The target was the winged helix-turn-helix transcription repressor HrcA DNA-binding domain-containing protein from a Gammaproteobacteria bacterium.

Target sequence: MTAATEIQLSDRAETLLQELVRRYISDGEPVGSRTLSRESGLELSAATIRNVMADLEDLGLIRSPHTSSGRVPTQLGYRVFVDTMLKVKPLDAASVDEINSGLASARDPES

Starting minibinder sequence: SNDPIVYFLKWLLRVKKQMLDAHEALAQKAIAYAKKTKSKERRERAEKLIRQIRENQAELQRRYDMVKELLEAQIKLNQ

Computed backbone of the complex, before any changes:
Amino acid sequence: MTAATEIQLSDRAETLLQELVRRYISDGEPVGSRTLSRESGLELSAATIRNVMADLEDLGLIRSPHTSSGRVPTQLGYRVFVDTMLKVKPLDAASVDEINSGLASARDPES
Amino acid sequence: SNDPIVYFLKWLLRVKKQMLDAHEALAQKAIAYAKKTKSKERRERAEKLIRQIRENQAELQRRYDMVKELLEAQIKLNQ
């Protein structure tokens, strides 16, 4: 049973998580609500940002590494960021099967 | 120290590398298939698949680079 694939985020929460992860990658430092409000280009009030960050923390996607610090992504937060917000298009399964069958199987008729 | 997030990110890098390698192996199979088949329709499907594979490799490479940056940032944060 995996909890990561069952997490549903609002568009606002997804946007904020994405921005927090991007900022953390860029700076390597815990990300504060002031930073997200001031520097991210999000058109959200400071109060809204704090509330969404609290929601993300309650879901286990971000945490505070030290008292009075900003937030960093957790292992689950990175998983959600990678798996749900950055997508790779699925390959056409029939075409993949055709290629594999055509090269490997004696059952593939010559054409 | 032993940081579970660092361990997870290293594991994720290995997974992304394996996906990149699997995509390349499939691309080479599709290229060989396209050269061998006499069917124009089968060749066109293989060529379309090759394009899809290459697009995925570009995105997988970007994800690999991003995970690598996350790993480096996490290691620095632990210092």

All structures and binding outcomes described here were predicted by computation, and none was measured.

The first binder mutant, Y33→R with R42→E, was predicted to be damaging relative to the starting design, which remained the parent. Binder Y33 had hydrogen-bonded to target E98 and lain against target E98, I99, G102 and L103, while binder R42 had formed a salt bridge with the same glutamate. The mutant could not be placed reliably on the target. Losing the aromatic ring and putting a negative charge near target E98 may both have contributed.

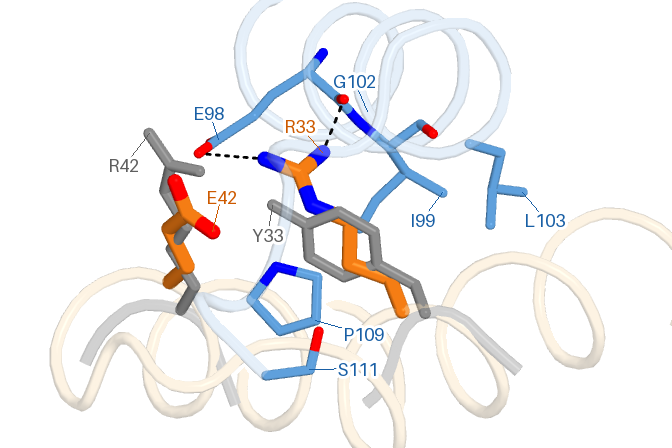
Binder swaps Y33→R and R42→E, with old side chains in gray, new ones in orange and target residues, including E98, I99, G102 and L103, in blue. Each close-up shows one of several predicted models, with close polar atoms joined by dashes; the discussion ignores those that don't recur across predictions.

Combining R45→V with E55→S was also predicted to be damaging. In the parent, binder R45 formed another salt bridge with target E98, whereas binder E55 only grazed target K89. No dependable bound arrangement emerged for the mutant. Because valine cannot pair with a carboxylate, the swap at position 45 seemed the likelier cause, although it was not tested alone.

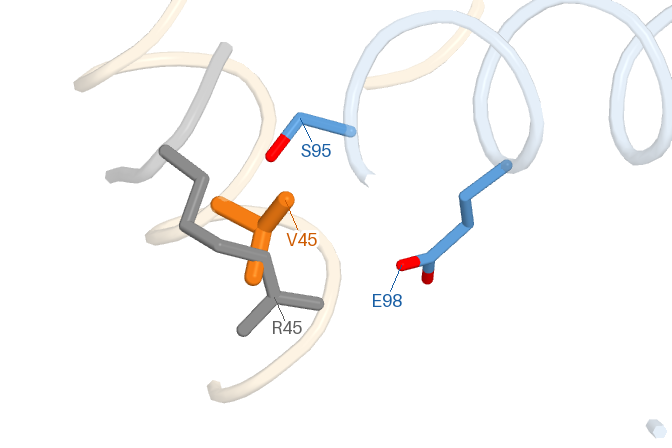
Binder swap R45→V with target S95 and E98.

The mutant carrying I5→E and R42→Y was predicted to be damaging. Binder I5 had rested on the ring of target Y78, a largely nonpolar contact that a charged glutamate would probably suit less well. Tyrosine at binder position 42 could not preserve the salt bridge to target E98. Either change could have mattered, but the modelled complex was too uncertain to assign new contacts.

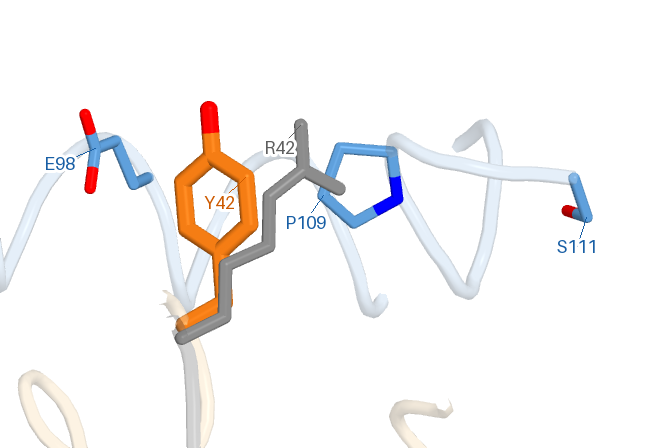
Binder swap R42→Y with target E98, P109 and S111.

The single swap Q74→R was predicted to be strongly advantageous, and this mutant became the parent. Near the end of the binder's second helix, Q74 had only brushed target Y24 and Y78. The arginine lay against target I25 and hydrogen-bonded to its backbone, a dual role suited to a long side chain tipped with hydrogen-bond donors. The binder also shifted on the target: its I5 gained contact with target I25, its F8 left target R79 and gained F81 and V82, and its E59 parted from target V88. The benefit may have reflected both the new anchor and better seating of the first helix on hydrophobic residues.

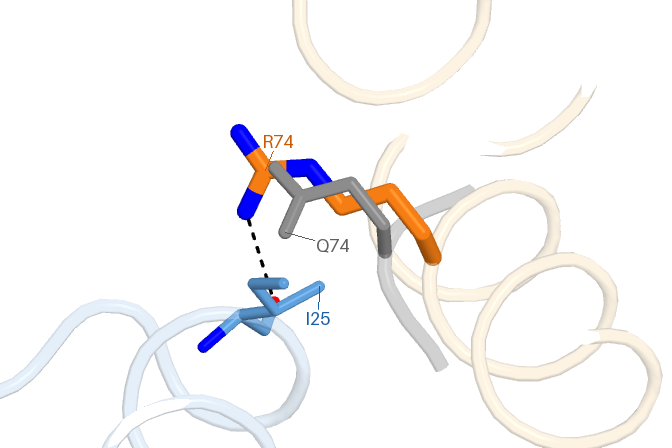
Binder swap Q74→R with target I25, the old binder superimposed on the new pose.

Introduced together, N56→D and L70→K were predicted to be severely damaging. In the new parent, binder N56 touched target V88 and hydrogen-bonded to the backbone of target K89, while binder L70 leaned on target R22. The mutant had no well-defined position on the target. Aspartate lacks asparagine's amide donor, and lysine would bring a positive charge close to the target arginine, so either swap offered a plausible explanation.

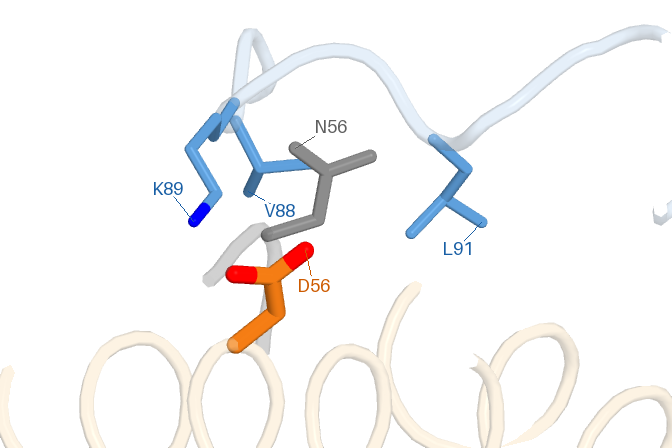
Binder swap N56→D with target V88, K89 and L91.

For R45→N with A73→M, the predicted effect was damaging. Binder N45 made no lasting contact in place of the salt bridge to target E98, although binder R42 gained packing against that glutamate. Binder M73, like the alanine before it, merely skimmed target S26. The contacts thus pointed to position 45, where asparagine lacked the reach and charge of arginine.

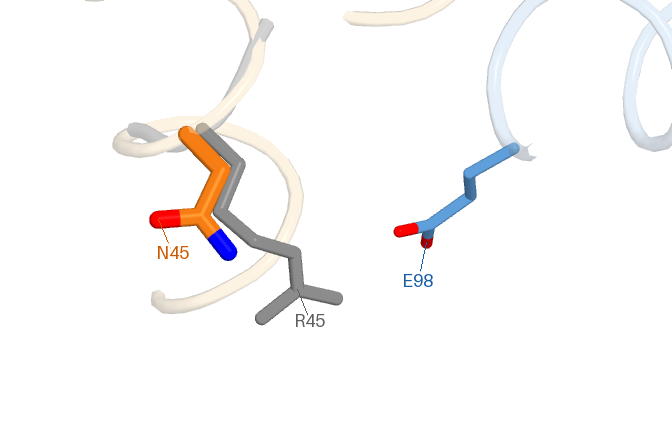
Binder swap R45→N with target E98.

The pair L70→A and R74→M was predicted to be highly damaging. Alanine at binder position 70 retained little of the leucine's contact with target R22. Binder M74 still lay against target I25, but the hydrogen bond to that residue's backbone was gone, and a new contact between binder R42 and target E110 did not compensate. Reduced packing and the missing polar anchor may both have loosened this end of the second helix.

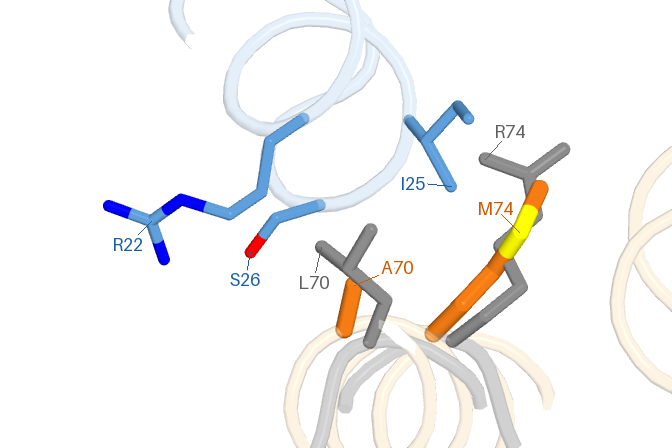
Binder swaps L70→A and R74→M with target R22, I25 and S26.

A mutant with M19→G and R45→A was predicted to be severely damaging. Binder M19, in the first helix, had contacted target L86, and binder R45 had paired with target E98. Neither replacement held a stable contact, and the distant hydrogen bond from binder R74 to the target I25 backbone also disappeared. Glycine may additionally have destabilized the helix, but the contributions of the two swaps could not be separated.

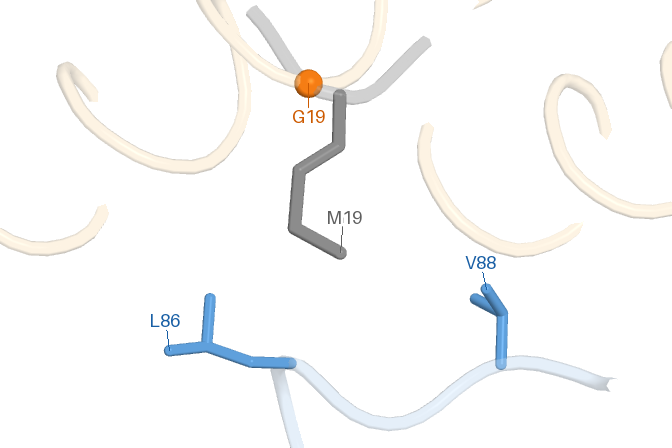
Binder swap M19→G with target L86 and V88.

Together, F8→M and V15→K were predicted to be advantageous, and both were carried into the parent. Binder F8 had sat against target F81 and V82, whereas M8 sat against target Y78 and V82. Binder K15 kept the valine's contact with target L86, presumably through its aliphatic stem. Elsewhere, binder I5 and W11 gained contacts with target Y78 and L86, respectively, while binder R63 lost a hydrogen bond to the target K87 backbone. A flexible methionine may have helped the first helix settle onto this hydrophobic surface, though neither swap could be credited alone.

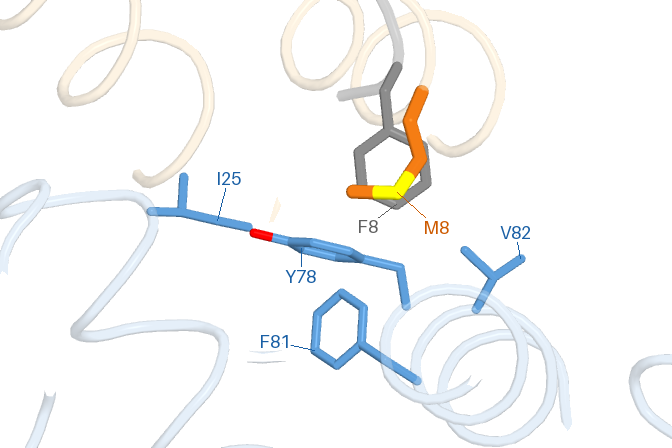
Binder swap F8→M with target I25, Y78, F81 and V82.

W11→Y was predicted to be tolerated, with essentially no change, and the parent kept its tryptophan. Binder W11 had spanned target V82 and L86, whereas the smaller tyrosine reached only V82. Binder M8 picked up a contact with target F81, which may have offset that loss.

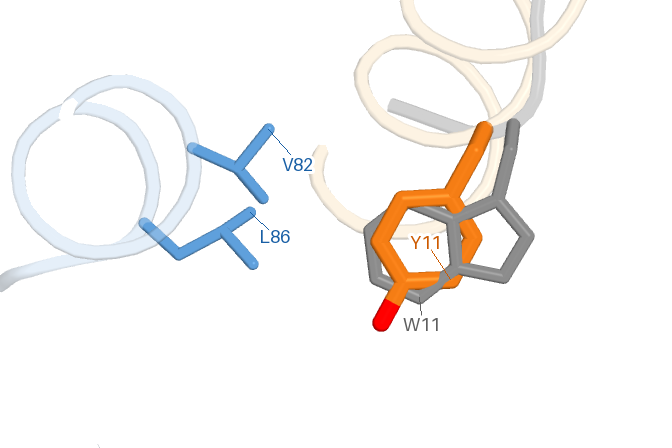
Binder swap W11→Y with target V82 and L86.

Pairing L49→V with N56→W was predicted to be damaging. Binder L49 had nestled among target L91, S95 and V96, but the shorter valine touched target I99 instead. Binder W56 lay against target K89 without the backbone hydrogen bond that asparagine had made. Binder K15 lost target L86, and binder M19 and L60 both lost target V88. Although binder Y33 gained target L103 and binder K36 hydrogen-bonded to the target G102 backbone, the pattern suggested a poorer fit along the target loop spanning V88 to L91.

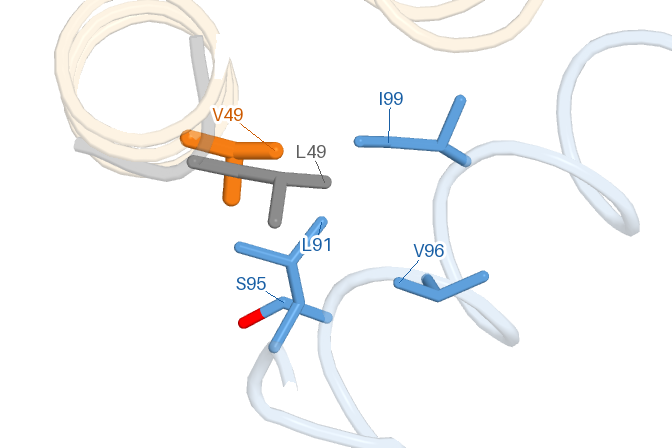
Binder swap L49→V with target L91, S95, V96 and I99.

The swaps L9→V and K29→F were jointly predicted to be damaging. Binder V9 no longer held the leucine's contact with target I25, while binder F29 touched target L103 as lysine had. Binder P4, Y7 and M8 gained target Y78, Q75 and I25, respectively. However, binder I5 lost target I25, binder W11 lost target L86, and binder K16 lost its hydrogen bond to the target M85 backbone. Shortening residue 9 may have unsettled the first helix, although an effect of the phenylalanine could not be excluded.

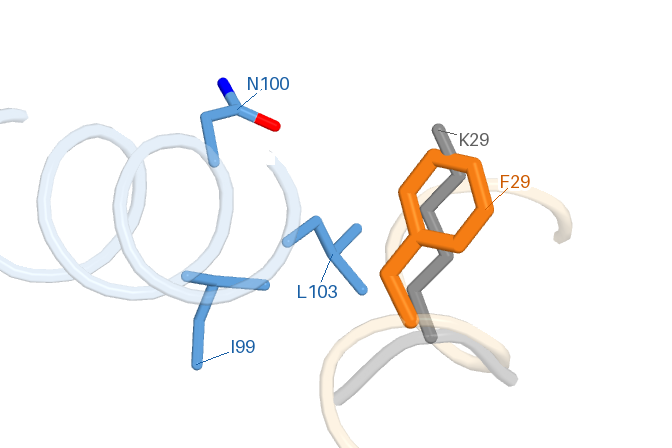
Binder swap K29→F with target I99, N100 and L103, the old binder superimposed on the new pose.

On its own, K36→R was predicted to be tolerated but neutral, and it was not retained. Neither lysine nor arginine at this binder position engaged the target consistently, which probably explained why a swap that preserved the charge made little difference.

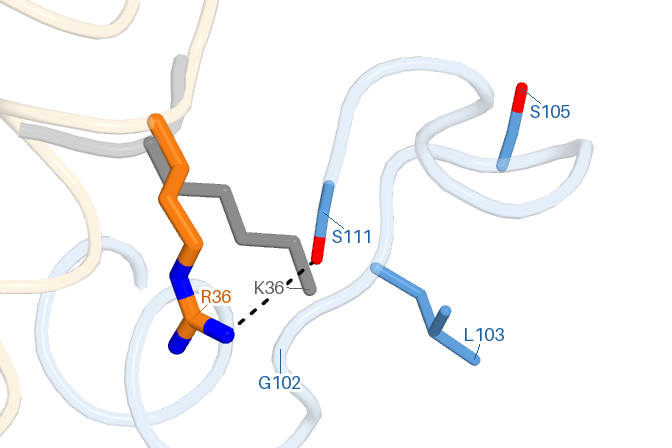
Binder swap K36→R with target G102, L103, S105 and S111.

The M8→A mutant was predicted to be severely damaging. Alanine gave up the methionine's contacts with target Y78 and V82 and formed no stable ones of its own. Binder L77 also lost target D27, and the return of the hydrogen bond between binder R63 and the target K87 backbone did not make up the difference. As an isolated swap, this suggested that binder position 8 needed enough hydrophobic bulk to reach the target helix, which phenylalanine and methionine had both supplied.

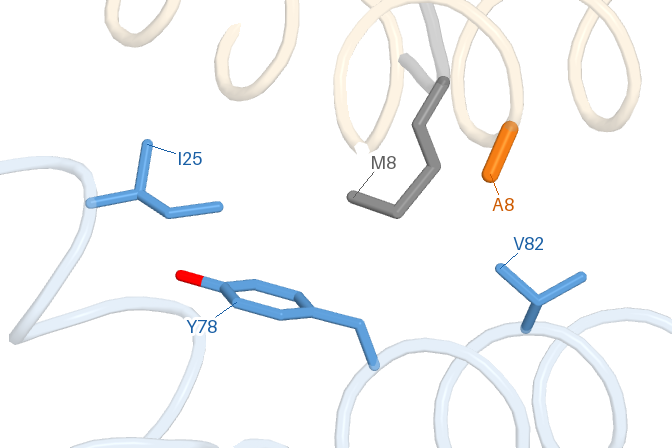
Binder swap M8→A with target I25, Y78 and V82.

The charge reversals E44→K and E47→K were predicted to be tolerated, with no appreciable effect, and the parent was left unchanged. These positions in the binder's second helix had no persistent contact with the target before or after the swaps, so their charge apparently mattered little. Binder M19 lost its contact with target V88 without an evident cost.

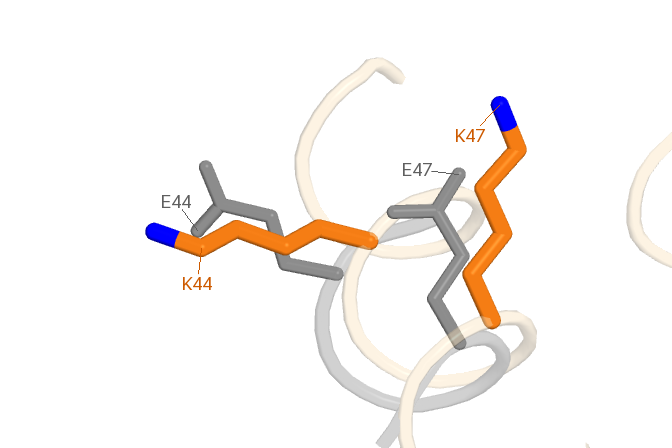
Binder swaps E44→K and E47→K, with no target residue near enough to be drawn.

K16→I combined with V67→I was predicted to be advantageous, and both swaps were kept. Binder K16 had hydrogen-bonded to the target M85 backbone, whereas I16 made only glancing contact with target L86. Binder V67 had scarcely reached target M85, but the larger isoleucine fitted against both target F81 and M85. Binder N56 also regained target V88, and binder R63 gained hydrogen bonds to the backbone of target M85 and K87. Fuller hydrophobic packing at position 67, with R63 taking over the lysine's polar role, was a plausible explanation, although neither swap was tested separately.

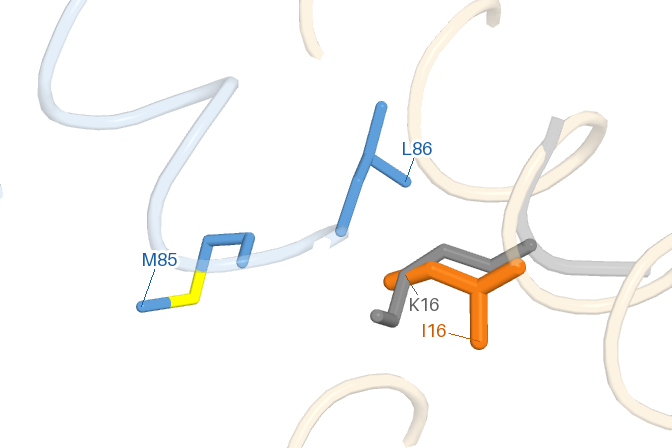
Binder swap K16→I with target M85 and L86.

This mutant was the best design overall, carrying F8→M, V15→K, K16→I, V67→I and Q74→R. Together the swaps were predicted to be strongly advantageous over the starting design, and the interface was modelled with confidence.

Final minibinder sequence: SNDPIVYMLKWLLRKIKQMLDAHEALAQKAIAYAKKTKSKERRERAEKLIRQIRENQAELQRRYDMIKELLEARIKLNQ

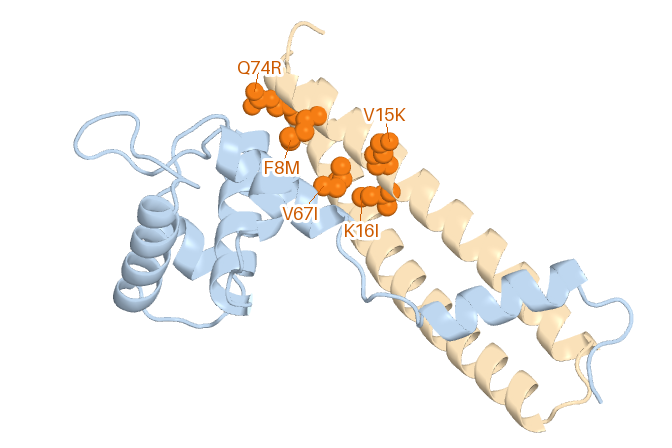
The whole final complex, with the target in pale blue, the binder in pale orange and side chains that differ from the start as orange spheres.

Overall, the predictions favored a binder that covered the target's hydrophobic surface with nonpolar side chains of sufficient reach. Binder I5, M8, L9, W11, L12, M19 and I67 covered the patch formed by target I25, Y78, F81, V82, M85 and L86. The evidence was clearest at binder position 8, where methionine was much preferred to alanine, while position 11 accepted either tryptophan or tyrosine. Further along, binder L26, A30, Y33, L49 and I53 met the stretch containing target L91, V96 and I99.

The favored polar contacts were binder R74 to the target I25 backbone, binder N56 and R63 to the target backbone between T84 and K89, and binder Y33, R42 and R45 to target E98. The tested swaps at binder positions 36, 44 and 47 made little difference. Mostly on the evidence of paired swaps, the predictions argued against removing either arginine facing target E98, giving up the backbone hydrogen bonds made by binder N56 or R74, or shortening the packing side chains at binder positions 8, 9, 19, 49 and 70.